Mutational analysis of a minibinder against a response regulator transcription factor

The target was a response regulator transcription factor from Gammaproteobacteria, possibly a single domain of it.

Target sequence: MDALTRREREILHLLRHQGCRQIATTLAISELTVRKHRANICSKLGLNSTTALIAHAIGLQPNTPAMEAGCL

Starting minibinder: SSKRRLWKVFLEASRIIDIIIDIIKEKFPGISPETIQKLNKADDDFLEKGYSIILNNVNESVIYKALIEVIDKLIKIAKELQ

Folding the sequences together gives this model.
């Protein structure tokens, strides 16, 4: 992904199975830094929520407006 | 599979939390950065629980219990803003 940095790609991959605290531990960085990376990834991918980003990472369909992935 | 169903329930619960946080921010547009951090922390804490629930392949009722607990926390934060 030309738009995502190497660290952003690592975090996007880890979001498939880890939350912010776990990712911070795995990468030996602060939780604040992980949240900043998530926000940047969301911006670069045109996603407007952490829920949308997680859906994207695990292969469910993201969208704006409203998440249609995981319809109940 | 049951894990895919757990993911769908988890993401729907997470979306409900997103909506509630958005409503709080809309109702209190001068909200402090400290309160925004409380809201973000409550959201992240729920996400951590959700990953653990899915990893351990637990049933969806545990996700609903976690969602109710987070909603209670969000209501308490909103009451402090009044």
């Amino acid at each position: 992904m030309d738009a995502l940095t190497r660290r952003e790609r690592e975090i996007l991959h880890l979001l498939r199975h880890q939350g912010c605290r776990q990712i911070a531990t795995t990468l030996a960085i602060s939780e604040l830094t992980v949240r900043k990376h998530r926000a940047n990834i969301c911006s670069k991918l045109g996603l407007n929520s952490t829920t949308a980003l997680i859906a994207h990472a695990i292969g469910l369909q993201p969208n704006t407006p409203a998440m249609e992935a995981g319809c109940l | 599979s049951s894990k895919r169903r757990l993911w769908k329930v988890f993401l729907e619960a997470s979306r409900i939390i997103d909506i509630i946080i958005d409503i709080i921010k809309e109702k209190f547009p001068g909200i402090s950065p400290e309160t925004i951090q409380k809201l973000n922390k409550a959201d992240d804490d729920f996400l951590e629980k959700g990953y653990s629930i899915i990893l351990n392949n637990v049933n969806e009722s545990v996700i609903y219990k976690a969602l109710i607990e987070v909603i209670d926390k969000l209501i308490k934060i909103a009451k402090e803003l009044q």

All structures and binding effects described here were inferred by computation, not observed in experiments.

(1) The first mutant combined D to S at position 44 with E to R at position 48, both in binder helix 2. D44 had formed salt bridges with target R35 and R38, while E48 had lain against target G19 and hydrogen-bonded to the backbone of C20 and R21. For this mutant, predicted binding was far worse, and the starting sequence remained the working design. No reliable complex emerged, plausibly because two acids were removed and a positive charge added opposite an arginine-rich surface.

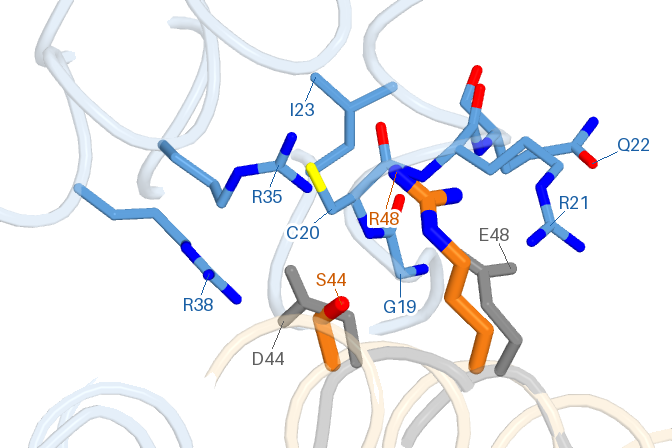
D to S at position 44 and E to R at position 48, overlaid on the earlier pose near target R21, R35 and R38 (old side chains gray, new orange, target residues blue). Throughout, dashed lines are the polar contacts of just the one model drawn; a bond that most other predictions lack is treated as absent in the text.

(2) Q to D at position 37 altered a helix 2 residue with no consistent target contact. In silico, the mutation raised affinity, and it was carried forward. D37 only grazed target R35, and binder D44 gained packing against target C20. General attraction to the nearby arginines may have contributed.

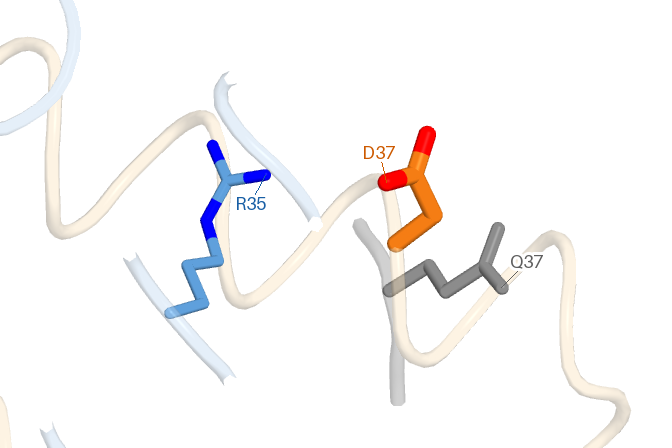
Q to D at position 37, beside target R35.

(3) D to N at position 44 was paired with E to V at position 48. D44 had touched target C20 and paired with R35 and R38, while E48 had hydrogen-bonded to the target backbone from C20 to Q22. Modelled with the target, the mutant seemed a far weaker binder than the working design and was dropped. It could not be placed with confidence, suggesting that at least one carboxylate mattered even when no positive charge was introduced.

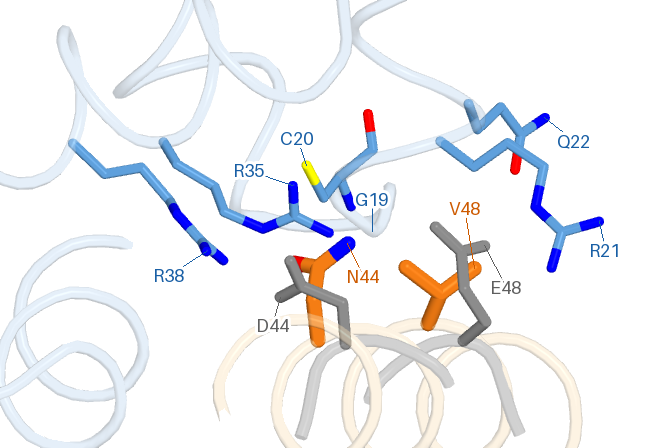
D to N at position 44 and E to V at position 48, overlaid on the earlier pose near target C20, R21, R35 and R38.

(4) R to Q at position 15, in helix 1, accompanied D to F at position 44. R15 had only brushed target T51, whereas D44 had engaged target C20, R35 and R38. The mutant was predicted to bind far less strongly than the working design and was discarded. No dependable binding mode was found. A bulky ring may have suited the charged site poorly, although its effect was not isolated.

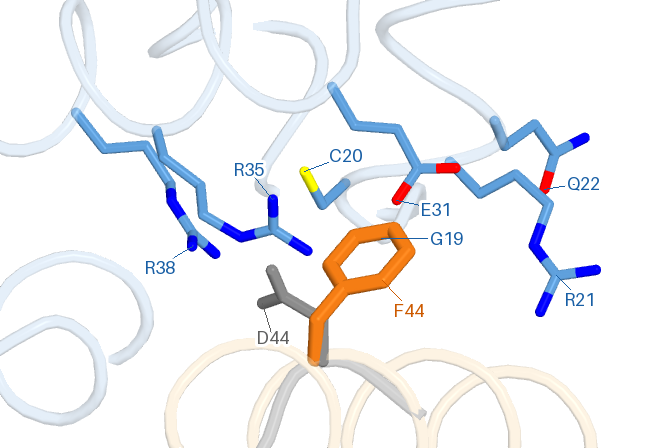
D to F at position 44, overlaid on the earlier pose near target C20, R35 and R38.

(5) L to V at position 47 was combined with Y to Q at position 51, both in helix 2. L47 had rested on target I54, and Y51 had lain along target L15 and the H17 to G19 loop, making two backbone hydrogen bonds. Computed binding was far worse, and neither mutation was kept. The complex became uncertain, perhaps because the smaller side chains offered too little nonpolar surface.

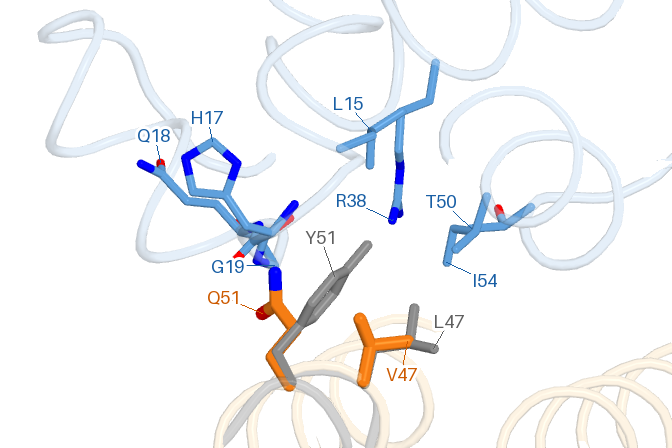
L to V at position 47 and Y to Q at position 51, overlaid on the earlier pose near target L15, H17, Q18 and I54.

(6) N to D at position 40 changed a helix 2 residue that lay against target R35. In silico, affinity fell sharply, so N40 was retained. D40 still touched R35, while binder E48 exchanged its hydrogen bond to the target C20 backbone for a salt bridge with R21. These contacts did not explain so large a loss.

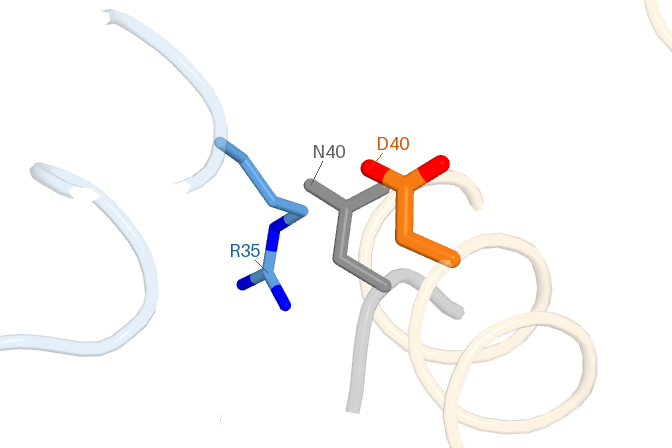
N to D at position 40, beside target R35.

(7) In helix 1, L to M at position 11 was paired with D to S at position 18. L11 had nestled among target T51, I54, A55 and L60, and D18 had hydrogen-bonded to target T51. The modelled mutant appeared a far weaker binder and was set aside. It adopted no convincing pose. Methionine may have fitted the patch poorly, or serine may have been too short to preserve the hydrogen bond.

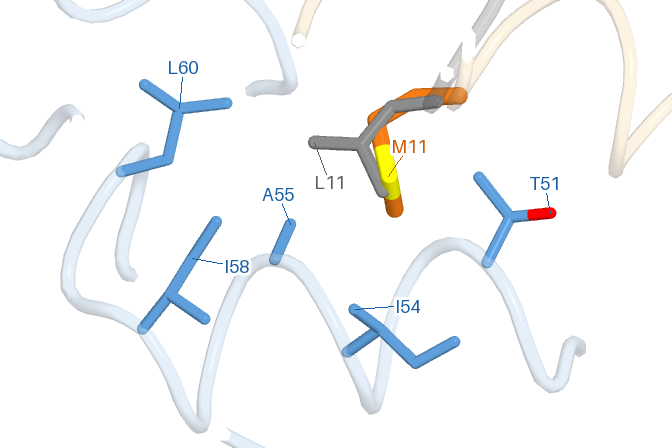
L to M at position 11, with target T51, I54, A55 and L60.

(8) S to L at position 14 was combined with D to E at position 18. Both original helix 1 residues had hydrogen-bonded to target T51. The mutant was predicted to bind more strongly than the working design, and both mutations were carried forward. L14 packed against target T51, while E18 kept the hydrogen bond and also reached the backbone of T50 and T51. Binder D44 lost its salt bridges to target R35 and R38 but gained contact with G19. Glutamate's reach and leucine's nonpolar surface could each have helped.

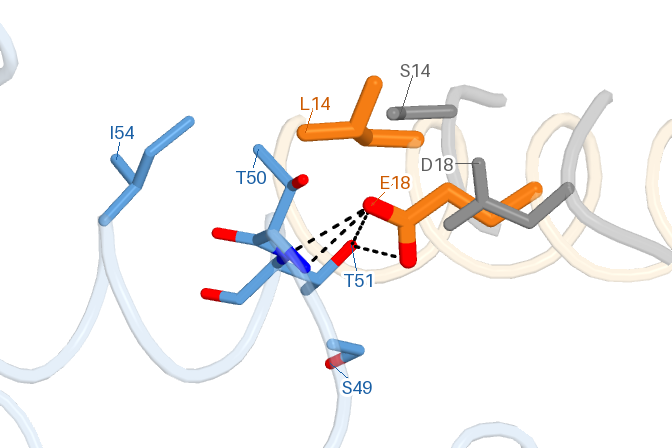
S to L at position 14 and D to E at position 18, with target T50 and T51.

(9) The next mutant carried E to K at positions 18 and 48. E18 had hydrogen-bonded to target T50 and T51, and E48 by then paired with target R21 and touched Q22. For this mutant, computed binding was far worse, and both glutamates stayed. No credible complex was obtained. Lysine can neither accept backbone hydrogen bonds nor form a salt bridge with arginine, so either reversal could have been responsible.

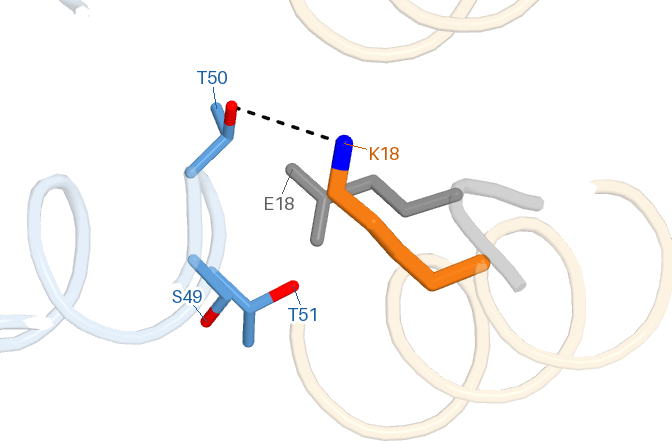
E to K at position 18, with target S49, T50 and T51.

(10) E to N at position 12 affected a helix 1 residue without a lasting target contact. In silico, affinity was essentially unaltered, and the working design stood. N12 made only marginal contact with target A66, consistent with a position at the periphery of the interface.

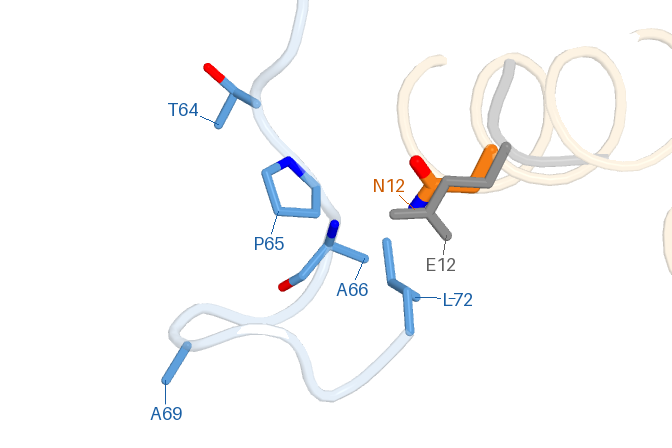
E to N at position 12, with target P65, A66 and A69.

(11) E to D at position 48 was paired with Y to F at position 51. E48 had engaged target R21 and Q22, while Y51 had covered target R16 to Q18 and hydrogen-bonded to the L15 backbone. In the model, the mutant seemed a far weaker binder, and it was not kept. D48 retained the salt bridge to R21, and F51 packed broadly but lacked the hydrogen bond. Binder D44 also came near the like charge of target E31. These changes may have contributed, but none clearly explained the size of the loss.

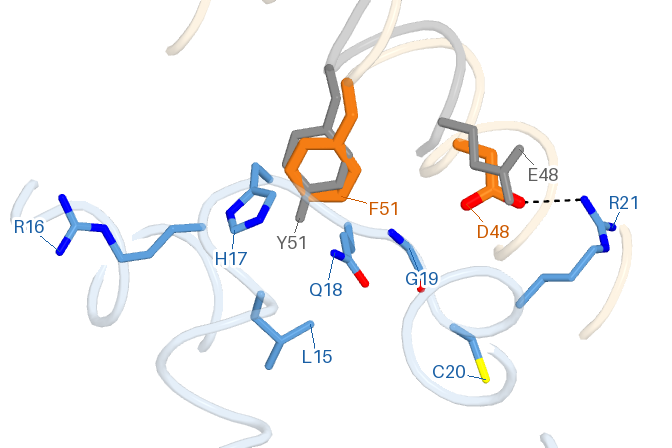
E to D at position 48 and Y to F at position 51, with target L15 to R21.

(12) In helix 1, W to Q at position 7 accompanied R to Y at position 15. W7 had rested on target I58, and R15 had met target T51 through packing and a backbone hydrogen bond. The mutant was expected to bind less strongly than the working design and was rejected. Q7 still reached I58, but Y15 scarcely contacted T51. Either reduced nonpolar cover of I58 or the loosened T51 contact could have accounted for this.

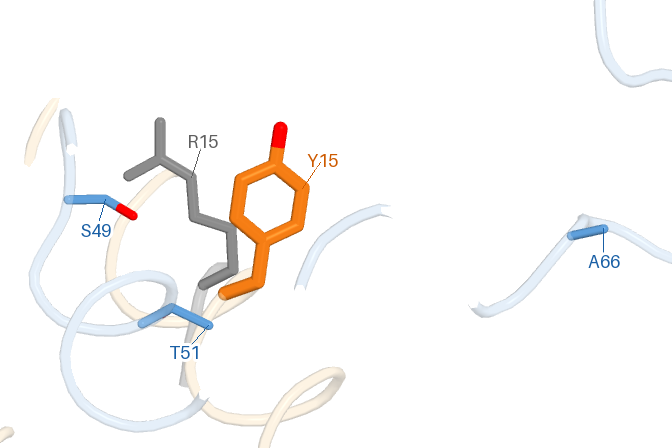
R to Y at position 15, with target S49, T51 and A66.

(13) E to D at position 48 was next made alone, shortening the acid that touched target R21 and Q22. Predicted binding was about the same, and E48 was retained. D48 kept the salt bridge and hydrogen-bonded to the backbone of target C20 and R21, so either acid apparently served. Binder D44 again approached target E31, suggesting that neither this approach nor the shorter acid alone explained mutant 11.

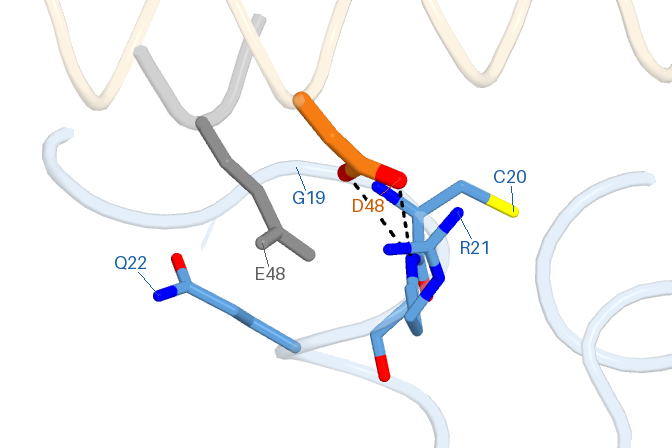
E to D at position 48, with target G19 to Q22.

(14) E to Q at position 12 was combined with E to D at position 48. E12 had no regular partner, while E48 had paired with target R21. In silico, affinity hardly changed, and neither mutation was adopted. Q12 stayed free of the target and D48 behaved much as before, supporting the view that both positions tolerated conservative changes.

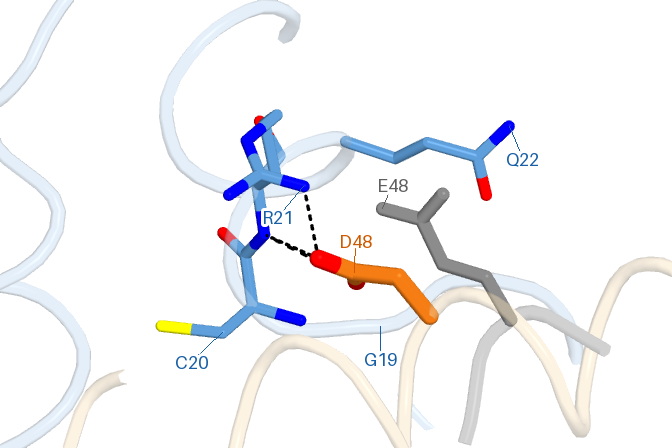
E to D at position 48, with target G19, C20, R21 and Q22.

(15) L to V at position 47 and Y to Q at position 51 were tried again on the newer working design. Here L47 had touched target G19, and Y51 had engaged target L15 to Q18. The modelled mutant appeared a far weaker binder and was discarded. This time a pose was obtained, with V47 against target I54 and Q51 hydrogen-bonded to the backbone of target L15 and G19. Binder E18 lost its bond to the target T50 backbone. Polar contacts seemingly could not replace the packing of the larger residues.

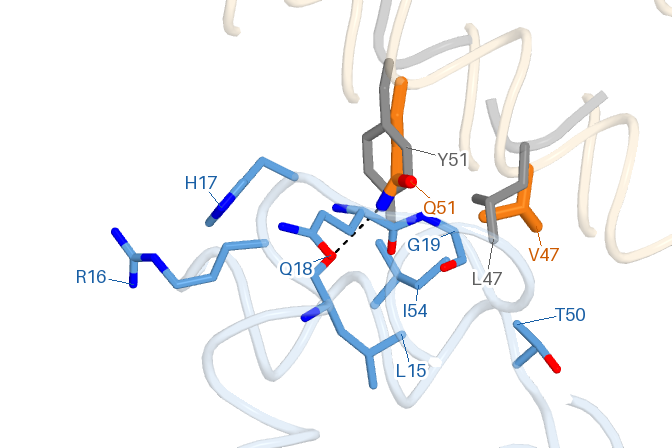
L to V at position 47 and Y to Q at position 51, with target L15 to G19 and I54.

(16) In helix 2, N to L at position 40 was paired with K to Q at position 41. N40 had met target R35 through packing and a backbone hydrogen bond, and K41 had sat near the like charge of target R21. The mutant was predicted to bind more strongly than the working design, and both mutations were carried forward. L40 preserved both R35 contacts, while Q41 hydrogen-bonded to target R21 and E31. Replacing repulsion with hydrogen bonds was a plausible cause, though leucine may also have contributed.

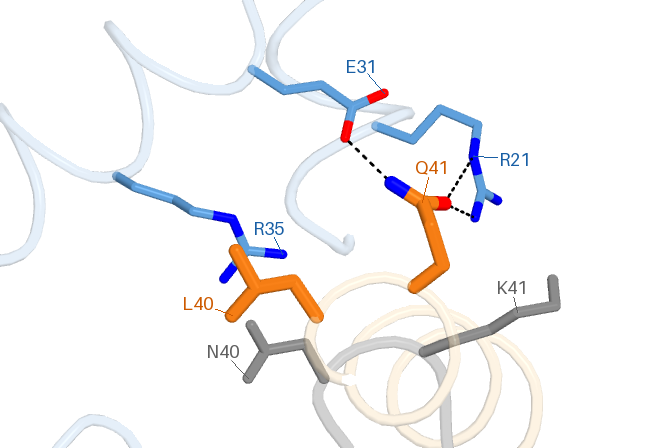
N to L at position 40 and K to Q at position 41, with target R21, E31 and R35.

(17) Y to F at position 51 accompanied K to A at position 76. Y51 had hydrogen-bonded to the target L15 backbone and covered R16 to Q18, whereas K76, in helix 3, had no persistent target contact. Computed binding was about the same, and the working design was unchanged. F51 kept the packing without the hydrogen bond, and A76 remained outside the interface. The hydroxyl thus seemed dispensable in this setting.

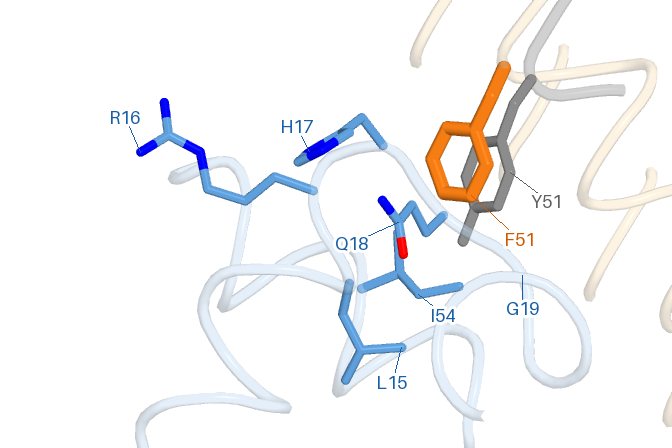
Y to F at position 51, with target L15 to G19.

(18) W to Q at position 7 was combined with Y to F at position 51, altering the residues that lay against target I58 and target L15 to Q18, respectively. In silico, affinity dropped steeply, and the mutant was rejected. No trustworthy pose was found. Because F51 had just been tolerated, loss of the tryptophan was the likelier cause, although the two changes may have compounded each other.

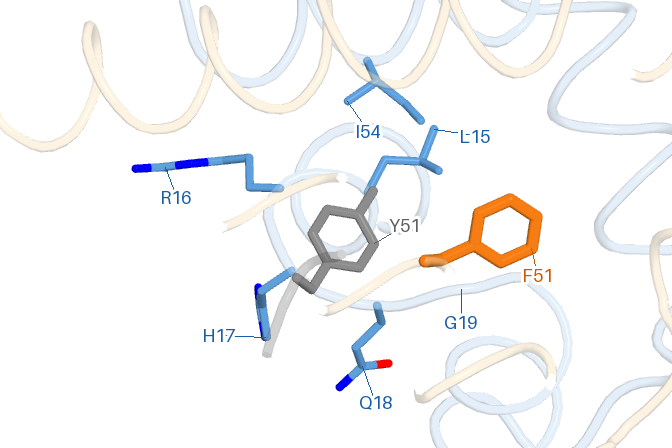
Y to F at position 51, overlaid on the earlier pose near target L15 to G19.

The best design overall was mutant 16, which was predicted to bind far better than the starting minibinder and had a confidently modelled interface. It carried S to L at position 14, D to E at position 18, Q to D at position 37, N to L at position 40 and K to Q at position 41.

Final sequence: SSKRRLWKVFLEALRIIEIIIDIIKEKFPGISPETIDKLLQADDDFLEKGYSIILNNVNESVIYKALIEVIDKLIKIAKELQ

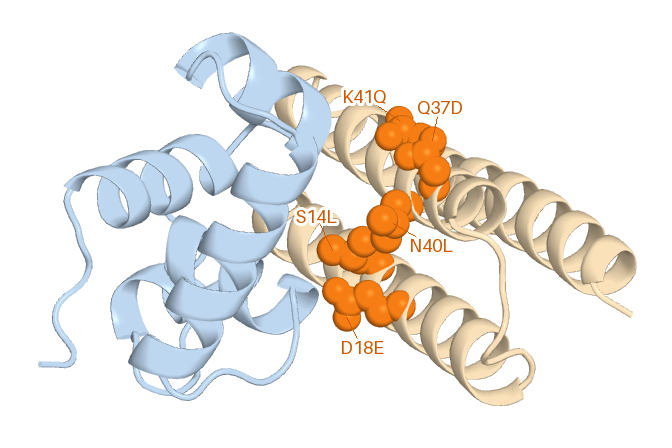
The whole final complex, with the target pale blue, the binder pale orange and the side chains that differ from the start as orange spheres.

Taken together, the predictions favored a binder with two chemically distinct helices at the interface. On helix 1, they favored large nonpolar residues at positions 7, 11 and 14 against target T51, I54, A55 and I58, with R15 beside T51 and a glutamate at position 18 reaching the backbone of target T50 and T51. On helix 2, they favored aspartate at position 37 near target R35, uncharged residues at positions 40 and 41, and acids at positions 44 and 48 around target R21. Binder D45 also paired with R21 but was never varied. Leucine at position 47 and an aromatic ring at position 51, most safely tyrosine, covered the target from L15 to G19.

The predictions disfavored removing or reversing the interface acids and replacing large packing residues with smaller or polar ones, although most of this evidence came from paired mutations. They also argued against adding an acid simply because an arginine lay nearby, as at position 40, and against assuming that changes tolerated separately, such as D48 and F51 in the binder, would be tolerated together.